The target was the bacterial phosphocarrier protein HPr.

Target sequence: MGRTKSSELEIVNPLGLHARAAAKLVGLANKYESEVWIGKDGQEVNGKSILGVLMLACGQGSRISLRVEGKDADKAHGALADLVGAGFGEI

Starting binder sequence: MSSSSEEYFYRAKEINRKMTILKSRSGKEYRKFQKIFNKFDDELEDYVKNIDDDDDDDDEELEKLIQKALDKLAEVLEILFRRIFKEEEE

Predicted complex (target, then binder):
């Protein structure tokens, strides 16, 4: 019953994936059973790891990959993509 | 744009670069670093679970916790790098 949903997204908020944005992303990801993987420049990190997400250092305009795998992957991917597209509530 | 934001991302990139070097030079020392990394990551995750979305004070405390984690990780990397370079010195 595992599903995989992947997409490419752009960081649109001025501060990018800084502390608050990372916390929102990880907090939302933790509500789902699916594994969440965030990639940039050939490096992929666990989207449920605050420090991991911060290490990508994604600023405004960065293109990231979002890969979600699990039973609730469609829902998790949709919610996470919406959060990223809304600039983490900072636009 | 803010120079503080650029320094923040620069710090994260610097730590990430050193982690990569450490991993390539010594898997054993990298695993020691990873245990400390995971401890801080768990502490941050626990804090975020209890955060009130409407409380601006939580943002300031989160920044303090993250800065503390970055400081410690940089310090640990310095210690582990000294061990590796000490072994290479003739």
């Amino acid at each position: 019953m595992g599903r995989t949903k992947s997409s490419e997204l752009e960081i649109v908020n001025p501060l990018g994936l800084h502390a608050r944005a990372a916390a929102k992303l990880v907090g939302l990801a933790n509500k789902y059973e699916s594994e969440v993987w965030i990639g940039k420049d050939g490096q992929e990190v666990n989207g449920k790891s605050i420090l991991g997400v911060l290490m990508l250092a994604c600023g405004q305009g960065s293109r990231i990959s979002l890969r979600v795998e699990g039973k609730d992957a469609d829902k998790a991917h949709g919610a996470l993509a919406d959060l990223v597209g809304a600039g983490f509530g900072e636009i | 744009m803010s120079s503080s934001s650029e320094e923040y991302f620069y710090r994260a990139k610097e730590i990430n670069r050193k982690m990569t070097i450490l991993k390539s030079r010594s898997g054993k020392e990298y695993r020691k670093f990873q245990k400390i990394f995971n401890k801080f990551d768990d502490e941050l995750e626990d804090y975020v679970k209890n955060i009130d979305d409407d409380d601006d004070d939580d943002d300031e405390e989160l920044e303090k916790l993250i800065q503390k984690a970055l400081d410690k990780l940089a310090e640990v990397l310095e210690i582990l790098f000294r061990r590796i370079f000490k072994e290479e010195e003739e």

All structures and outcomes described here came from computation, and remain predictions that no measurement has verified.

The first step was S5->T + E63->D. Binder S5 grazed target L15, while E63 grazed H18 and A19. The binder bearing these substitutions was predicted to perform about like the starting design, which was retained. T5 packed against L15 and D63 stayed marginally near A19, while binder Y8 lost its packing on H18. These conservative changes probably mattered little at the edge of the interface.

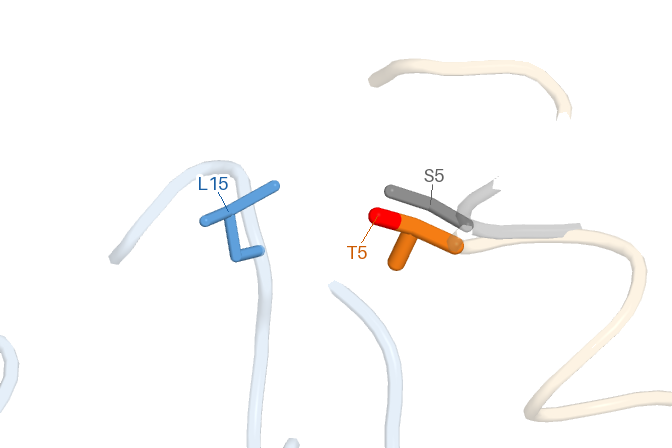
Binder S5->T is shown beside target L15, with the old side chain in gray, the new one in orange and the target in blue. Each close-up shows one of several predicted models, with close polar atoms joined by dashes; only those that persist from model to model count as bonds in the text.

In E45->K + V48->I, both on the binder's second helix, E45 had hydrogen-bonded to target N30 and V48 had rested against A23 and I50. The pair was predicted to benefit binding and gave the best design so far. K45 lay against target V26 and hydrogen-bonded to the backbone of K48. Binder I48 kept the valine's partners, and Y8 gained packing on A19. Lysine's long stem and polar tip may have suited this mixed surface, although the larger isoleucine could equally have contributed.

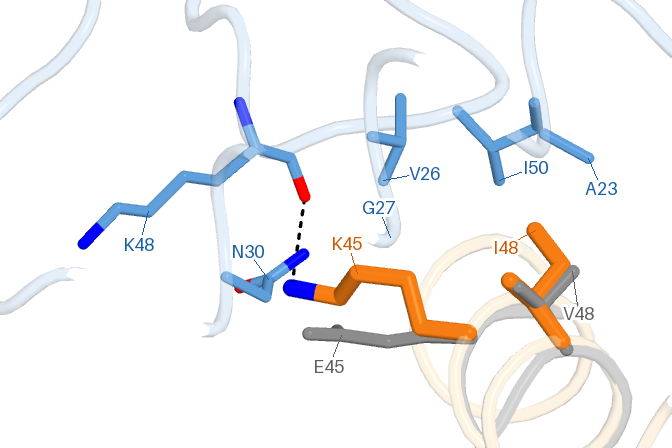
Binder E45->K + V48->I is shown with target A23, V26, N30, K48 and I50.

M19->Y + D56->P altered a methionine that packed on target M55 and a third-helix aspartate with no steady contact. Predicted association seemed to deteriorate, and neither substitution was kept. Y19 still met M55, as binder F37 now did, and P56 made no lasting contact. The contacts did not explain the decline; a bulky ring or proline's constraint on the backbone might have been responsible.

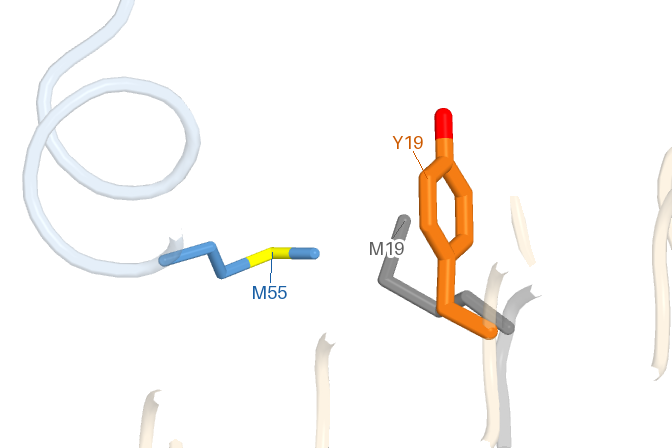
Binder M19->Y is shown beside target M55.

The next step, F9->K + I15->V, lay on the first helix, where F9 covered target L17, A57, C58 and G59, and I15 leaned on M55. The model indicated that the target would be bound better than by the best design so far, and both substitutions were carried forward. K9 hydrogen-bonded to the backbone of target L15 and packed on H18, while V15 still reached M55. Elsewhere, binder D56 formed a salt bridge with R20 and L70 met L51. These distant gains suggested a subtle reseating of the binder, attributable to neither substitution alone.

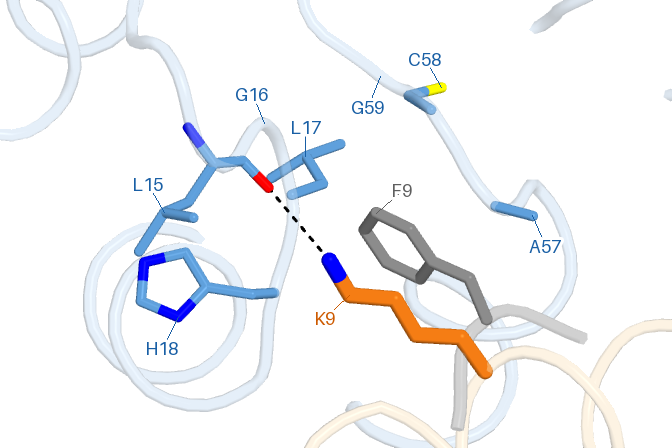
Binder F9->K is shown among target L15, L17, H18, A57, C58 and G59.

D56->T + E63->G replaced the aspartate paired with target R20 and a glutamate that only brushed A19. The change seemed to hurt predicted binding and was dropped. Neither new residue held a steady contact. The lost charge pairing may have played a part, but so may glycine, whose flexibility tends to destabilize helices.

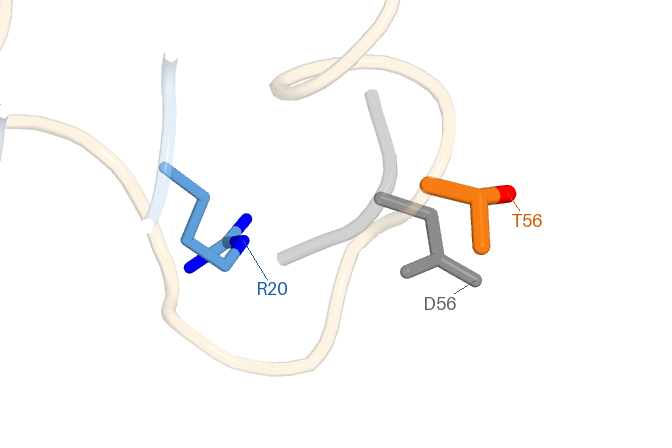
Binder D56->T is shown beside target R20.

In V15->I + D54->E, binder V15 had packed on target M55, and loop residue D54 had been at the fringe of R20. The resulting binder underperformed the best design so far in the prediction and was set aside. The new residues had the same partners, but packing between binder K9 and target H18 disappeared, as did the D56 salt bridge and the contact of L70 with L51. Those contacts had arrived together with V15, hinting that the smaller residue let the helices settle better, although E54 confounded the comparison.

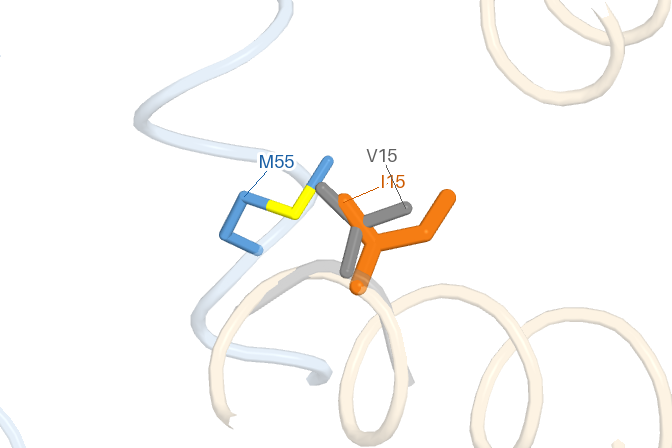
Binder V15->I is shown beside target M55.

F37->L + L62->I changed the binder's contacts with target L51 and A19, respectively. The pair was computed to be detrimental to binding and was not retained. L37 reached both L51 and M55, and binder A69 met L51, but I62 scarcely reached A19. Binder D41 also lost its packing on L51, and I48 its packing on I50. Side-chain shape apparently mattered even when hydrophobic character was preserved.

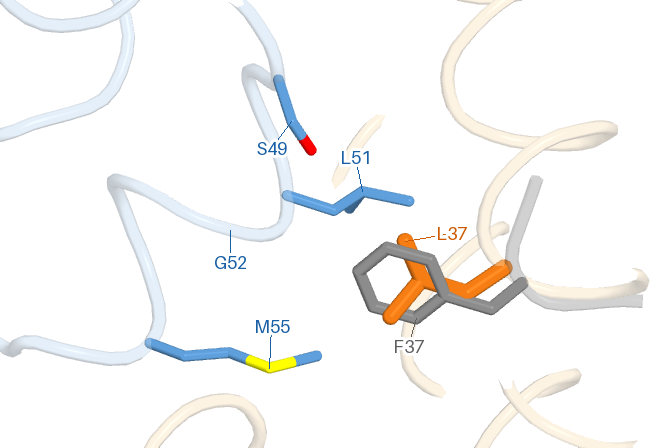
Binder F37->L is shown with target S49, L51, G52 and M55.

N16->R + D41->H involved two polar positions. Binder N16 hydrogen-bonded to target Q43 and the backbone of M55, against which it also packed. D41 hydrogen-bonded to S49 and the backbone of I50 and L51, and packed on S49 and L51. Modelled association seemed to weaken, so the pair was discarded. R16 reproduced the asparagine's contacts, whereas H41 merely rested on S49, and binder K45 lost its hold on V26 and K48. Histidine was the likelier cause, since a small carboxylate is well suited to accepting hydrogen bonds from backbone amides at the start of a helix.

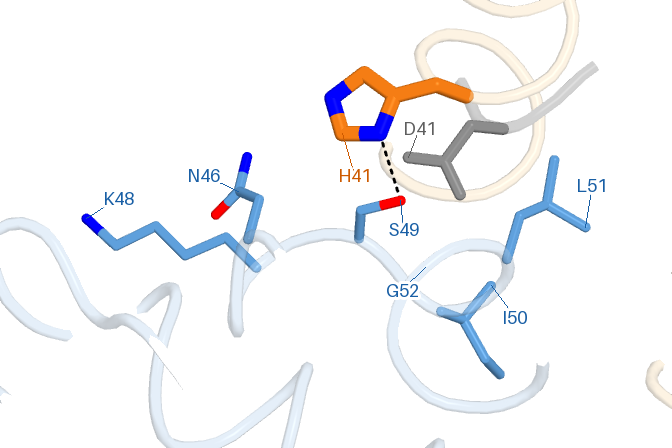
Binder D41->H is shown with target S49, I50, L51 and neighboring residues.

K9->E + I66->E placed acids where the lysine had engaged target L15 and H18 and the isoleucine had packed on A19 and L54. The target was expected to be bound far worse than by the best design so far, and both were rejected. E9 lay against A57 instead, and E66 kept only L54. Binder Y8 lost its packing and backbone hydrogen bond at A19, and K45 left V26. Burying a charge against a nonpolar patch was a plausible cost, alongside the loss of the K9 contacts.

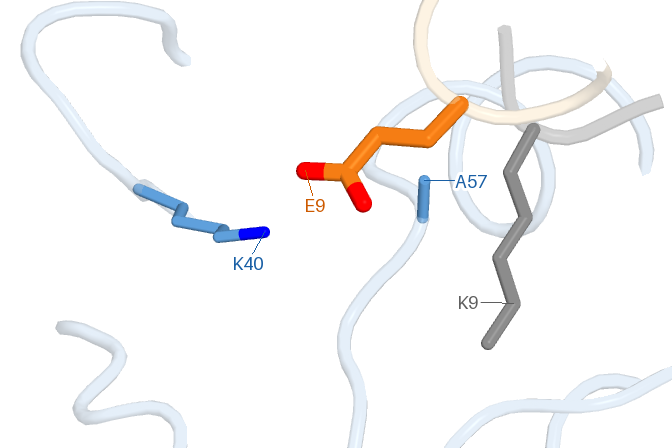
Binder K9->E is shown with target K40 and A57, the old binder overlaid on the new pose.

A12->M + L73->F enlarged a binder residue that sat against target M55 and another that skimmed L51. The change appeared to harm predicted binding and was abandoned. M12 packed on L54 as well as M55, and F73 on L51, but binder K9 parted from H18 and L70 from L51. The added bulk may have displaced neighbors that already fitted well.

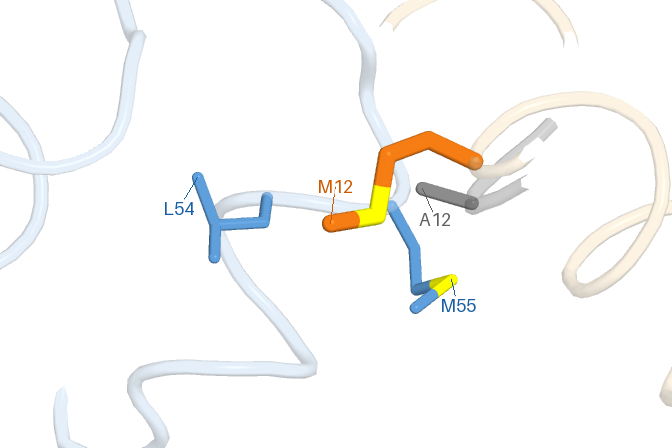
Binder A12->M is shown with target L54 and M55.

In D53->I + L62->F, the loop aspartate had made no steady target contact, and the leucine had packed on A19. The binder bearing both was predicted to outperform the best design so far and replaced it. I53 lay against target R20, A23 and K24, and its backbone hydrogen-bonded to R20. F62 spanned A19, A23 and I50. Binder D54 gained a salt bridge with K24, although I48 lost contact with I50. Together, the substitutions probably improved coverage of the target's exposed alanines and the hydrocarbon stems of its basic residues.

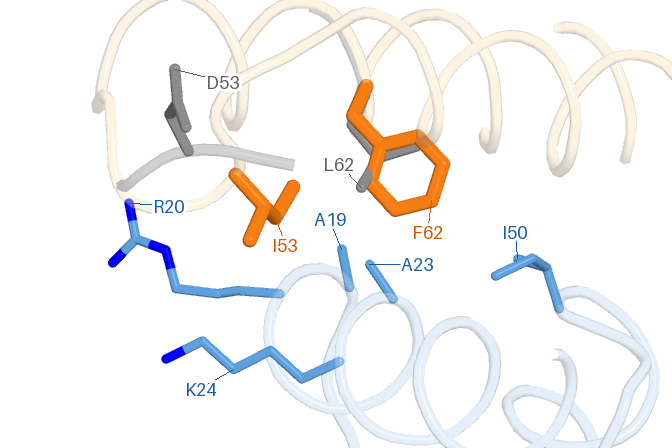
Binder D53->I + L62->F is shown with target A19, R20, A23, K24 and I50, the old binder overlaid on the new pose.

E88->V + E89->P changed two glutamates at the binder's C-terminal end, neither in steady contact with the target. The pair was roughly neutral for predicted binding and was not adopted. The replacements also made no lasting contact, so this end was probably too remote to matter.

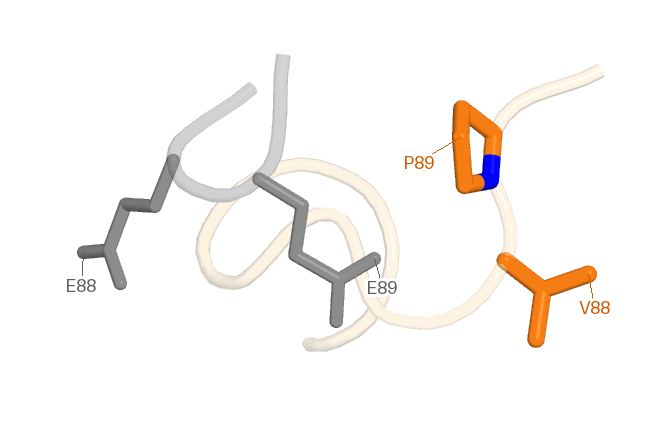
Binder E88->V + E89->P is shown with the old binder overlaid on the new pose and no target residue near enough to draw.

In F37->Q + L70->I, binder F37 had by then packed on target L51 and M55, and L70 on L51. Association seemed to deteriorate in the model, and the step was not kept. Q37 retained only L51, which I70 hardly reached. Binder A69 gained packing on L51 while D41 lost it, as had happened with L37. This recurrence suggested that the aromatic ring helped organize the packing around L51, though neither step changed F37 alone.

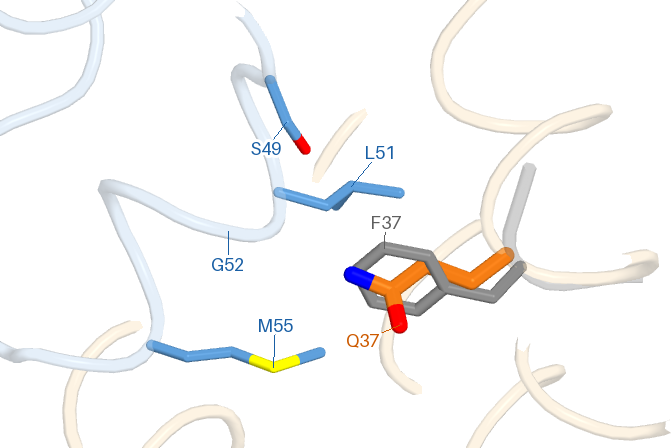
Binder F37->Q is shown with target S49, L51, G52 and M55.

T20->L + F40->D altered binder residues that only grazed target Q43 and L51, respectively. The prediction was that the target would be bound much more poorly than by the best design so far, which stood. L20 packed on Q43, while D40 packed on S49 and hydrogen-bonded to it and to the backbone of I50. Binder V15 met M55, and Y30 and Q34 bonded to target Q43 and E44. However, binder K13 left A57, N16 lost its bond to M55, and D41 its packing on S49. The binder had apparently shifted, perhaps because D40 competed with D41 or because F40 had supported the helical core.

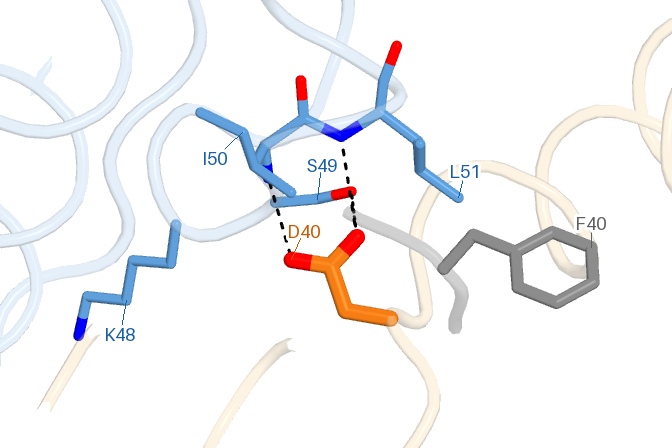
Binder F40->D is shown with target K48, S49, I50 and L51, the old binder overlaid on the new pose.

D54->A + F62->E replaced the salt-bridge partner of target K24 and the ring covering A19, A23 and I50. The change seemed to hurt predicted binding severely and was rejected. A54 made no steady contact, and E62 only brushed R20. Binder I53 lost its grip on R20, and N16 its bond to M55. New packing of binder K45 and I48 on I50, and a backbone bond from D56 to R20, did not compensate. A charge probably suited the hydrophobic patch poorly, and the missing salt bridge may have added to the cost.

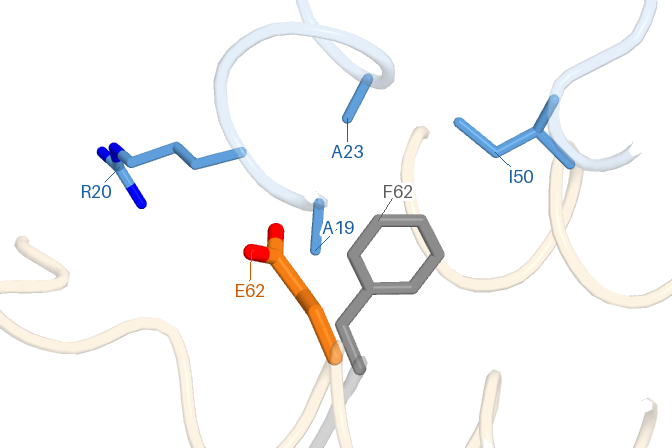
Binder F62->E is shown with target A19, R20, A23 and I50.

In Y8->I + D56->E, binder Y8 had packed on target A19 and hydrogen-bonded to its backbone, while D56 had paired with R20. This binder was predicted to perform about like the best design so far, which was retained. I8 only skimmed L54, and E56 made no steady contact. Binder K9 moved from H18 to A57 and V15 met M55, while F37 left M55 and I53 lost its bond to R20. Neither the tyrosine nor this salt bridge therefore appeared indispensable.

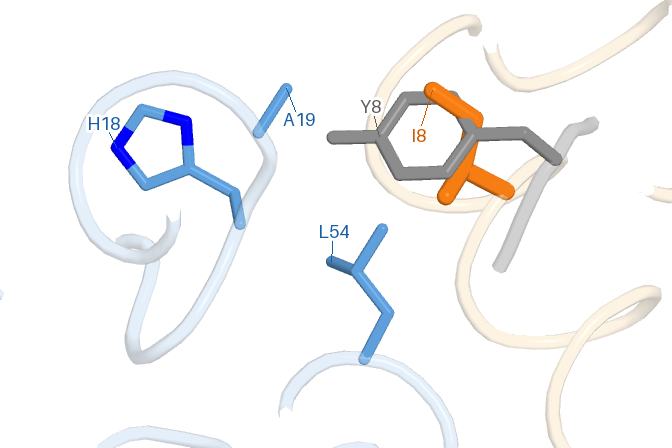
Binder Y8->I is shown with target H18, A19 and L54.

The best design overall carried F9->K + I15->V + E45->K + V48->I + D53->I + L62->F. It was predicted to bind far better than the starting design, with a confidently modelled interface.

Final binder sequence: MSSSSEEYKYRAKEVNRKMTILKSRSGKEYRKFQKIFNKFDDELKDYIKNIDIDDDDDDEEFEKLIQKALDKLAEVLEILFRRIFKEEEE

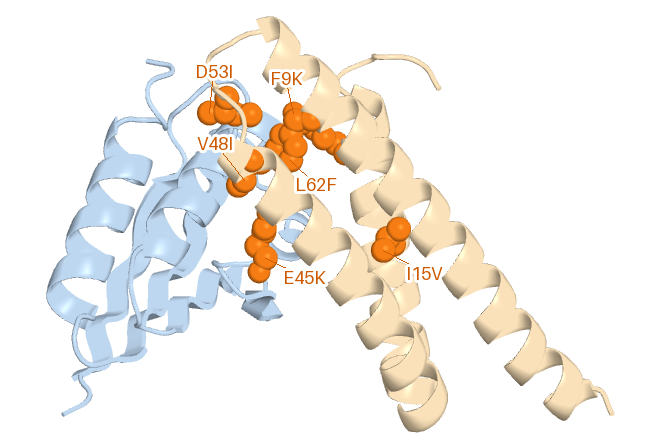
The final complex is shown with the target in pale blue, the binder in pale orange and the substituted side chains as orange spheres.

The predictions favored a binder that covered two adjoining hydrophobic surfaces of HPr, although paired substitutions left individual contributions uncertain. Target A19, A23, I50 and L54 were best met by large nonpolar side chains, namely binder I48, F62 and I66, with I53 extending the cover to R20 and K24. Target L51 and M55 suited binder F37, L44, L70 and M19, with compact residues at positions 12 and 15.

The favored polar contacts were an aspartate at binder position 41, facing target S49 and the backbone of I50 and L51, and a hydrogen-bonding residue at position 16, facing Q43. Lysines at binder positions 9 and 45 suited the borders, near target H18 and V26. Acidic D54 and D59 complemented target K24 and R20, whereas D56 appeared replaceable. The predictions disfavored designs with acids at the hydrophobic binder positions 40, 62 and 66, extra bulk around target L51 and M55, proline or glycine early in the third helix, or the loss of D41 or the F37 ring.